The target is a bacterial XRE family transcriptional regulator.

Target sequence: MALLVALRLALYAFGMGRPMRALPVELADAPWPEVPSSDQFGEIARQFVLNVRDAMAGRSLRAVAADAGIGHVTLQRVLAGQAWPDLVTIARLEVGLDAALWPRHPVS

Starting minibinder sequence: MSEEEKKRREQMKINLQPVLADLARLLFEKNGVKPSIENYEKMSAEFFRLIFENPGLSAEELFEKMEEFAKKLPKQ

Modelled complex:
Amino acid sequence: MALLVALRLALYAFGMGRPMRALPVELADAPWPEVPSSDQFGEIARQFVLNVRDAMAGRSLRAVAADAGIGHVTLQRVLAGQAWPDLVTIARLEVGLDAALWPRHPVS
Amino acid sequence: MSEEEKKRREQMKINLQPVLADLARLLFEKNGVKPSIENYEKMSAEFFRLIFENPGLSAEELFEKMEEFAKKLPKQ
Repeated sequence: MALLVALRLALYAFGMGRPMRALPVELADAPWPEVPSSDQFGEIARQFVLNVRDAMAGRSLRAVAADAGIGHVTLQRVLAGQAWPDLVTIARLEVGLDAALWPRHPVS
Repeated sequence: MSEEEKKRREQMKINLQPVLADLARLLFEKNGVKPSIENYEKMSAEFFRLIFENPGLSAEELFEKMEEFAKKLPKQ
């Protein structure tokens, strides 16, 4: 149900040519990513970043990006909350790190 | 198609990624779909195909069509 509401709002807003979403780091209080966000998708992005960092297990950003088949600048920006990851980037990281990274909603 | 319409569609693709990511994850888990890169790519392509080819499609109809599509994808 919450996803359908979010989908309905997004289709309306962005189908009408509205500007880009605020960035994940803009939706959270400093320091990123330590403080929970009150925005539904901002909090999901924050949890994704925490999960990616955990799955990196101390490997360098460049090594992880290479393993996942994505640009290291893309990974750097996502980890900093300075870009929303697209679906393919999420998928490449989950496969490359062999981990579930994009959180599920608490309600199924 | 006009350059203005191409820009609008590219902007929509960027703006809808967070919702698409959440939708794809939900449908894969609900329907037992293998979470391969290929299957995620197919979900992304179908999502935008439906939106751009069906201007009046409601969110509920889009969700239903995306689930029908997901059920045809390889399972775990």

All structures and binding outcomes here are computed predictions, and none comes from a laboratory measurement.

The first step is Q11E. In the binder's first helix, Gln11 hydrogen bonds to the backbone of target Arg18. Predicted binding is about the same, and the starting design stays. Glu11 has no steady partner, and binder Ile14 loses target Met20, so these contacts seem to contribute little.

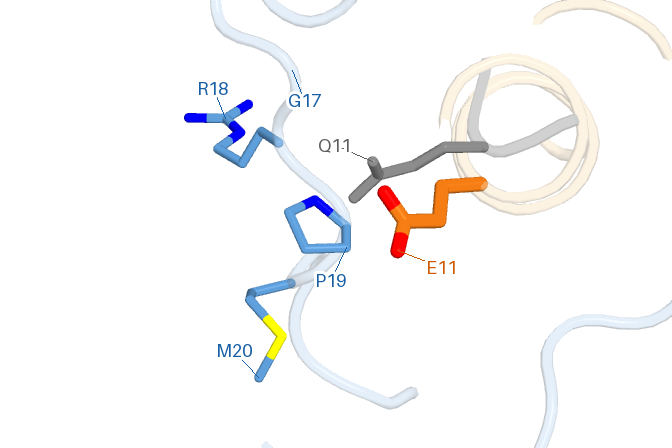
Q11E beside target Arg18 and Met20, with the old side chain gray, the new one orange and target residues blue. Only one of the repeated predictions is pictured each time, with dashes for its possible hydrogen bonds; a bond that most other predictions lack is treated as absent in the text.

Q11K+N15I changes the same glutamine along with Asn15, which rests against target Phe14 and Met20 and makes a backbone hydrogen bond to Arg21. The pair scores far below the start and cannot be placed reliably on the target. Branched isoleucine may fit poorly beside the target's loop, but either swap could be responsible.

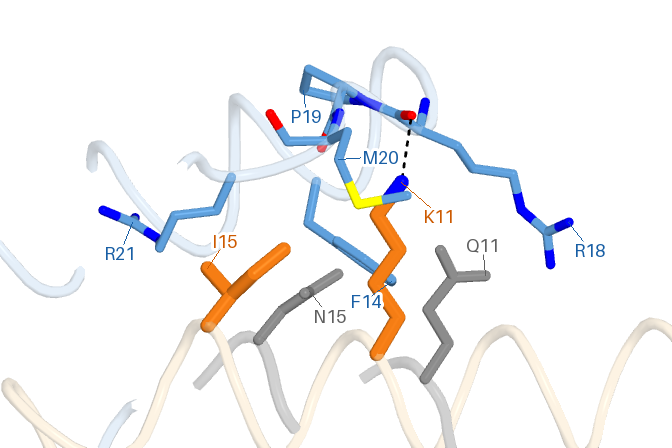
Q11K+N15I with target Phe14, Arg18, Met20 and Arg21.

R25Y+E29R replaces binder residues that form salt bridges, Arg25 with target Glu94 and Glu29 with target Arg104. Predicted binding is much weaker, with no dependable pose. A plausible reason is electrostatic: tyrosine cannot balance Glu94's charge, and Arg29 would face another arginine.

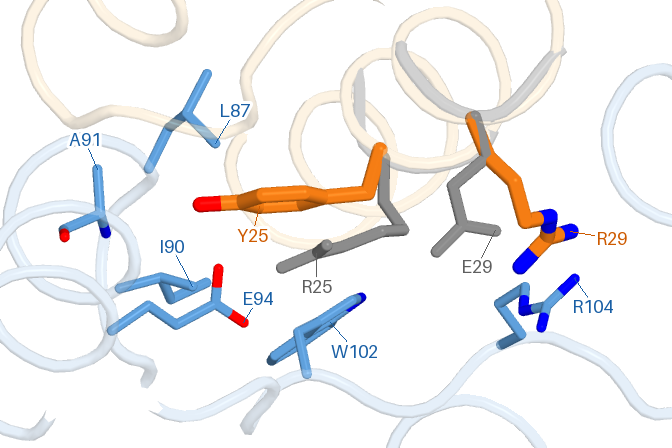
R25Y+E29R laid onto the earlier design's pose, near target Glu94, Trp102 and Arg104.

Next comes R8H+L16D. Binder Arg8 only grazes target Gly15, while Leu16 sits against target Ala10. The variant ranks lower than the start, and its placement is uncertain. Burying a charged aspartate against a nonpolar surface is likely costly, although neither swap is tested alone.

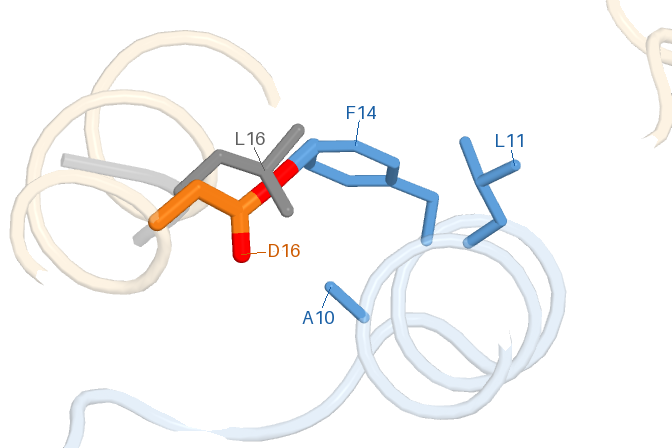
L16D beside target Ala10, Leu11 and Phe14.

A21M+D22V alters binder Ala21, which touches target Trp102, and Asp22, which lies against target Leu3 and Phe41. This pair scores below the start. No trustworthy pose emerges, so crowding by the longer methionine and loss of a polar group at position 22 both remain possible causes.

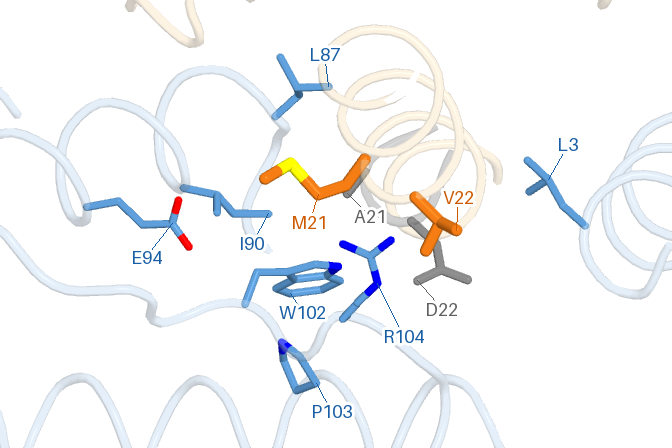
A21M+D22V among target Leu3, Leu87, Ile90 and Trp102.

D22N changes only that aspartate, next to target Leu3 and Phe41. Predicted binding is much stronger, and this becomes the best design so far. Asn22 hydrogen bonds to target Trp102. Binder Pro18 also reaches Trp102 and Met12 gains target Leu11, though Asn15 loses target Phe14. The amide probably suits this site because it can hydrogen bond without bringing a charge into largely hydrophobic surroundings.

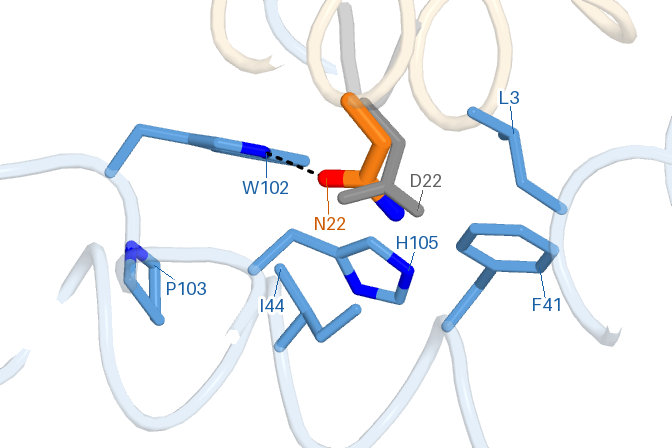
D22N with target Leu3, Phe41, Trp102 and His105.

With Asn22 carried forward, E60D shortens a side chain in the binder's third helix that forms a salt bridge with target Arg8. It ranks lower than the best design so far. Asp60 keeps the bridge, while binder Val19 loses target Ala6 and Asn22 gains target His105. These shifts do not clearly explain the drop.

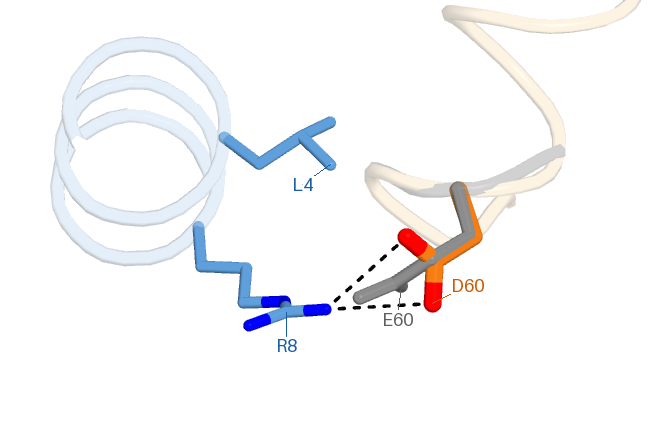
E60D beside target Leu4 and Arg8.

N15Y+A59V enlarges binder Asn15, now hydrogen bonded to target Arg21, and Ala59, which nestles against target Leu7 and Arg8. The result scores far below the D22N design and has no reliable pose. Added bulk could keep the surfaces from meeting, but this step cannot show which swap matters.

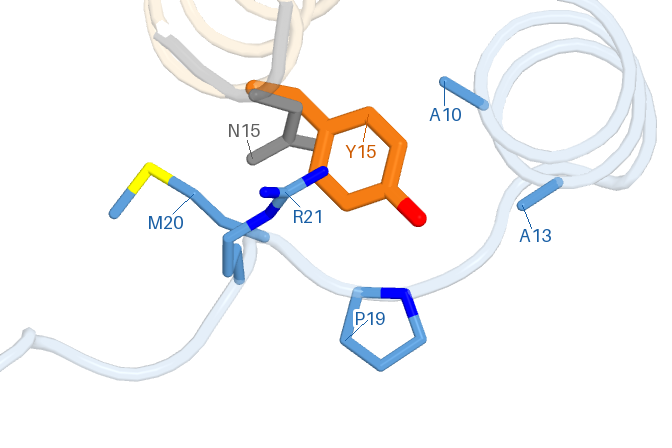
N15Y near target Ala10, Ala13, Met20 and Arg21.

A21F puts an aromatic ring where the binder's alanine meets target Trp102. Predicted binding is far weaker. Phe21 touches target Leu87, Ile90, Ala91, Glu94 and Trp102, but binder Met12 loses target Leu11 and Phe14, and binder Asn15 loses its backbone hydrogen bond to target Arg21. The ring may push the helix out of position, so richer local contact need not mean a better overall fit.

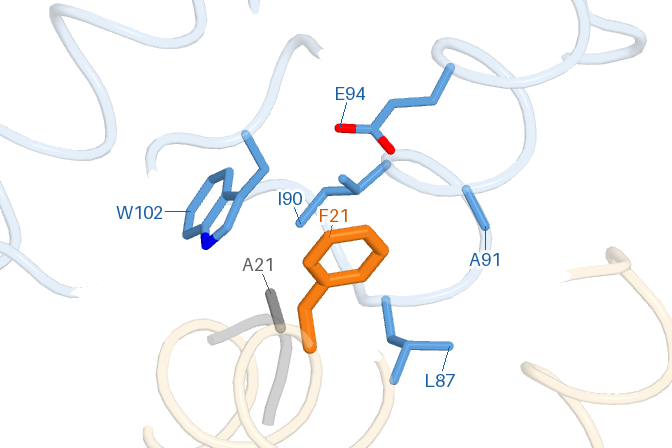
A21F among target Leu87, Ile90, Ala91, Glu94 and Trp102.

N15G removes the side chain of binder Asn15, the hydrogen bonding partner of target Arg21. The variant ranks higher and is carried forward. Gly15 preserves the backbone hydrogen bond, and binder Leu16 takes over from Met12 against target Leu11. The backbone interaction appears sufficient here, and glycine may let the neighbouring residues settle differently.

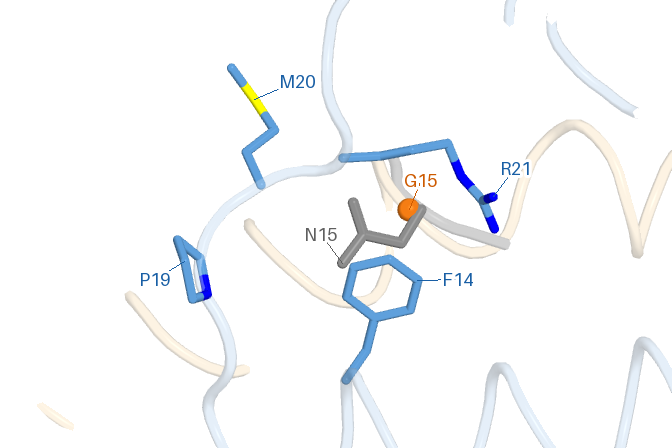
N15G beside target Phe14, Pro19, Met20 and Arg21.

P18F+L26E swaps binder Pro18, seated among target Phe41, Trp84 and Trp102, and binder Leu26, which leans on target Leu3. It scores far below the best design so far. Phe18 keeps those aromatic partners and adds Ile44, and Glu26 still meets Leu3, but binder Val19 and Ala24 lose target Phe41 and Leu87, respectively. An oversized ring, a charge against leucine, or both may be at fault.

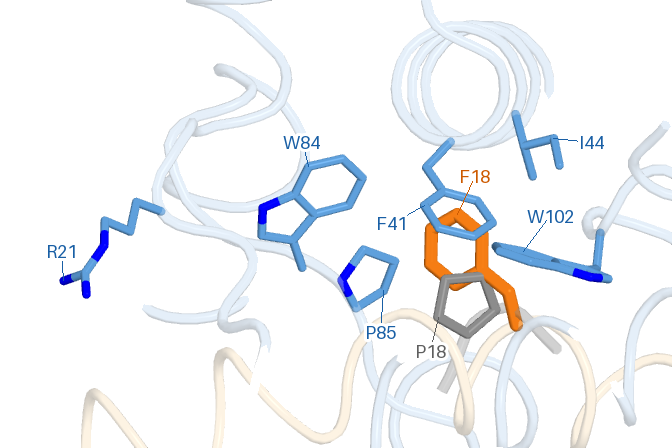
P18F among target Phe41, Ile44, Trp84 and Trp102.

P18V+F63Y changes the same proline together with binder Phe63, which contacts target Leu4. Predicted binding is much weaker. Val18 reaches target Phe41 and Trp102 but misses Trp84, Tyr63 stays on Leu4, and binder Ala24 again loses target Leu87. Both proline replacements suggest that its compact ring suits the aromatic cluster, though each comes with another swap.

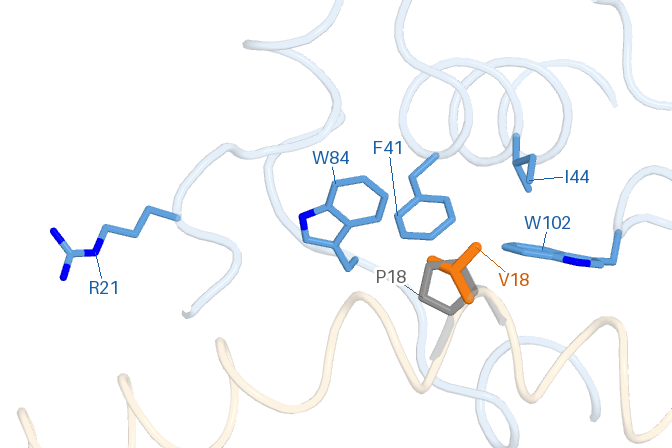
P18V with target Arg21, Phe41, Trp84 and Trp102.

G15N+R25K restores asparagine at binder Gly15, whose backbone bonds to target Arg21, and replaces Arg25, which pairs with target Glu94 and hydrogen bonds to the backbone of Trp102. It ranks higher and becomes the best design so far. Asn15 lies against target Phe14, Met20 and Arg21, hydrogen bonding to the last. Lys25 keeps the salt bridge and rests on Trp102.

Only Lys25 separates this variant from the lower-ranked D22N design, which points to lysine as the useful change. Its flexible chain may fit along the tryptophan while its charge reaches the glutamate.

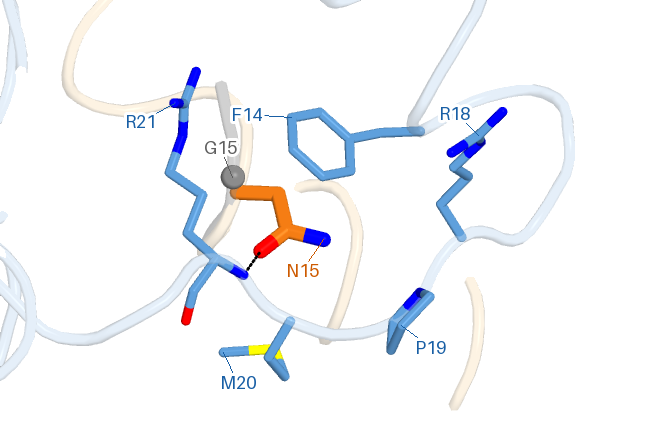
G15N beside target Phe14, Met20 and Arg21.

In N22S+E41I, the outgoing Asn22 hydrogen bonds to target Trp102 and touches His105. Glu41, in the binder's second helix, contacts target Val88 and forms a salt bridge with Arg92. The pair ranks far lower, and its docking is uncertain. Serine may be too short to stand in for asparagine, and isoleucine cannot form the salt bridge, but the effects are not separated.

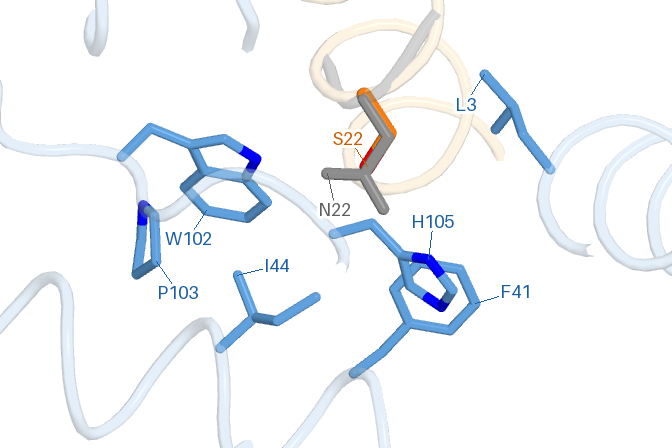
N22S laid onto the earlier design's pose, near target Phe41, Trp102 and His105.

K25M replaces the binder lysine that pairs with target Glu94 and lies along Trp102. Predicted binding is far weaker, with no settled placement. Methionine is similarly long and flexible but neutral, so the positive charge likely matters.

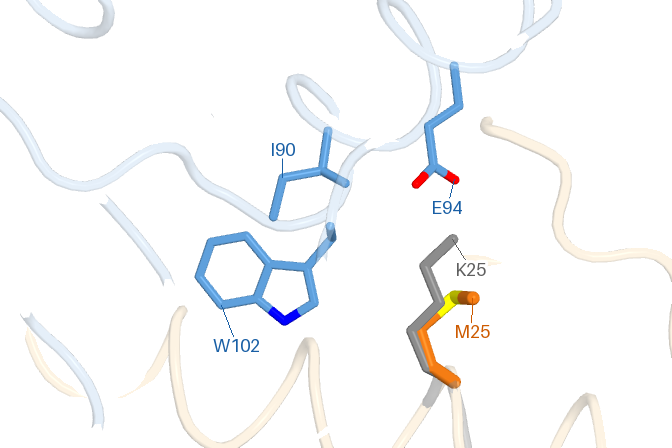
K25M laid onto the earlier design's pose, with target Ile90, Glu94 and Trp102.

N15Y, now on its own, changes the binder asparagine that touches target Phe14 and Met20 and hydrogen bonds to Arg21. It scores about level with the best design so far, so Asn15 stays. Tyr15 keeps the backbone hydrogen bond and lies against target Ala10, Ala13, Met20 and Arg21. The site seems to have room for a ring, which makes A59V the likelier culprit in the earlier pair, although that variant also differs at position 25.

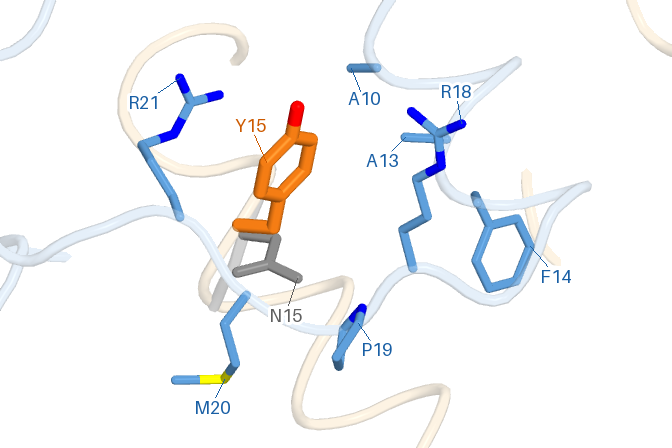
N15Y among target Ala10, Ala13, Phe14, Met20 and Arg21.

Q11E+K25R alters binder Gln11, which now touches target Met20, and Lys25, the partner of target Glu94 and Trp102. The variant scores far below the best design so far. Glu11 stays on Met20. Arg25 retains the Glu94 bridge but no longer rests on Trp102, and it comes close to the positive charge of target Arg104. Since Q11E alone makes little difference in the starting design, arginine is the likelier cause.

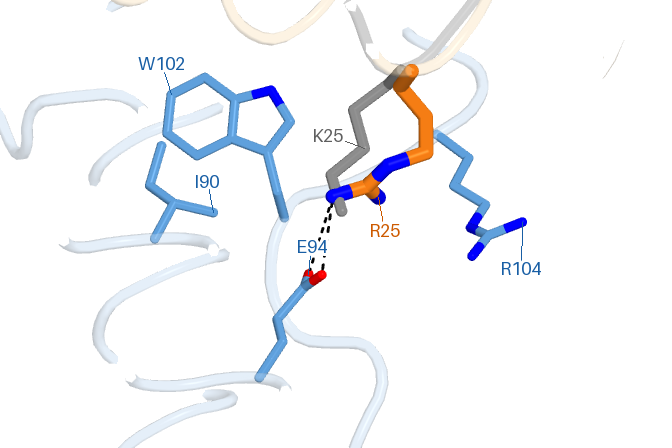
K25R with target Ile90, Glu94, Trp102 and Arg104.

S44A removes the hydroxyl from a serine in the binder's second helix that only brushes target Leu87. Predicted binding is essentially unchanged, and the swap is not kept. Ala44 makes the same glancing contact, so the hydroxyl probably matters little to the interface.

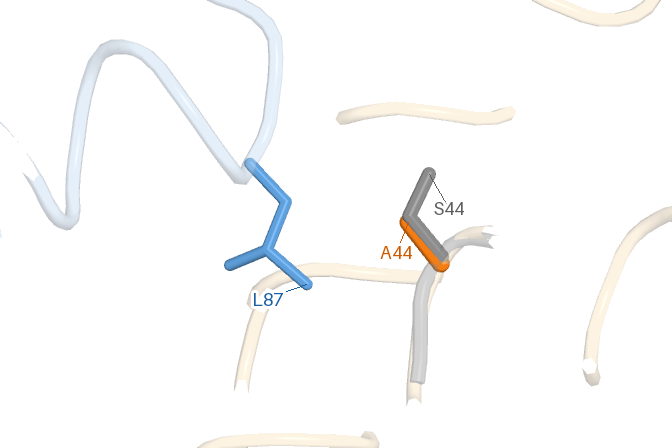
S44A beside target Leu87.

The best design overall comes from the G15N+R25K step. It differs from the start only by D22N+R25K, ranks far higher, and has a confidently predicted interface.

Final minibinder sequence: MSEEEKKRREQMKINLQPVLANLAKLLFEKNGVKPSIENYEKMSAEFFRLIFENPGLSAEELFEKMEEFAKKLPKQ

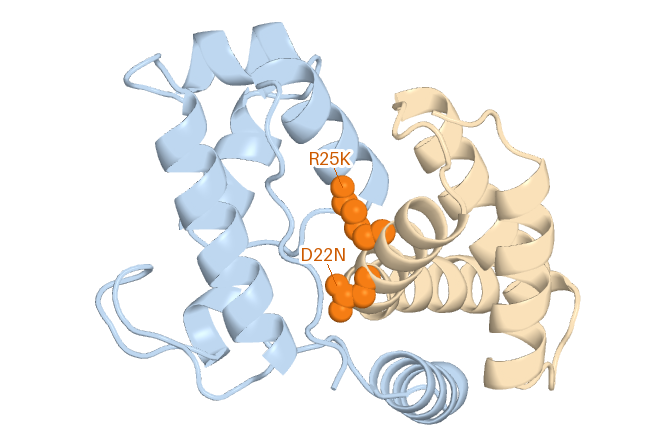
The final complex, with the target pale blue, the binder pale orange and the side chains changed by D22N+R25K as orange spheres.

The predictions favor a binder whose first helix fits closely around target Trp102. The clearest preferences are at binder positions 22 and 25. Position 22 does best with asparagine, a neutral amide that hydrogen bonds to the tryptophan. Position 25 does best with lysine, which lies along the same ring and pairs with target Glu94, while arginine and neutral methionine both rank lower. Nearby, the predictions favor a small alanine at position 21 and, on the evidence of paired swaps, proline at position 18 among target Phe41, Trp84 and Trp102.

Around this core, the favored design keeps nonpolar Leu16 and Leu26 against target Ala10 and Leu3, and a small Ala59 against target Leu7 and Arg8. Binder glutamates at positions 29, 41 and 60 meet target Arg104, Arg92 and Arg8, respectively. Of all these outer positions, only 60 is tested alone, and there glutamate ranks above the shorter aspartate. Position 15 is more permissive, accepting glycine, asparagine or tyrosine with its backbone hydrogen bond to target Arg21 intact, and position 44 takes serine or alanine.

The predictions argue against bulk at position 21, a negative charge at position 22 and loss of the positive charge at position 25. More tentatively, they also disfavor putting acids against the target's nonpolar patches or giving up the salt bridges to its arginines.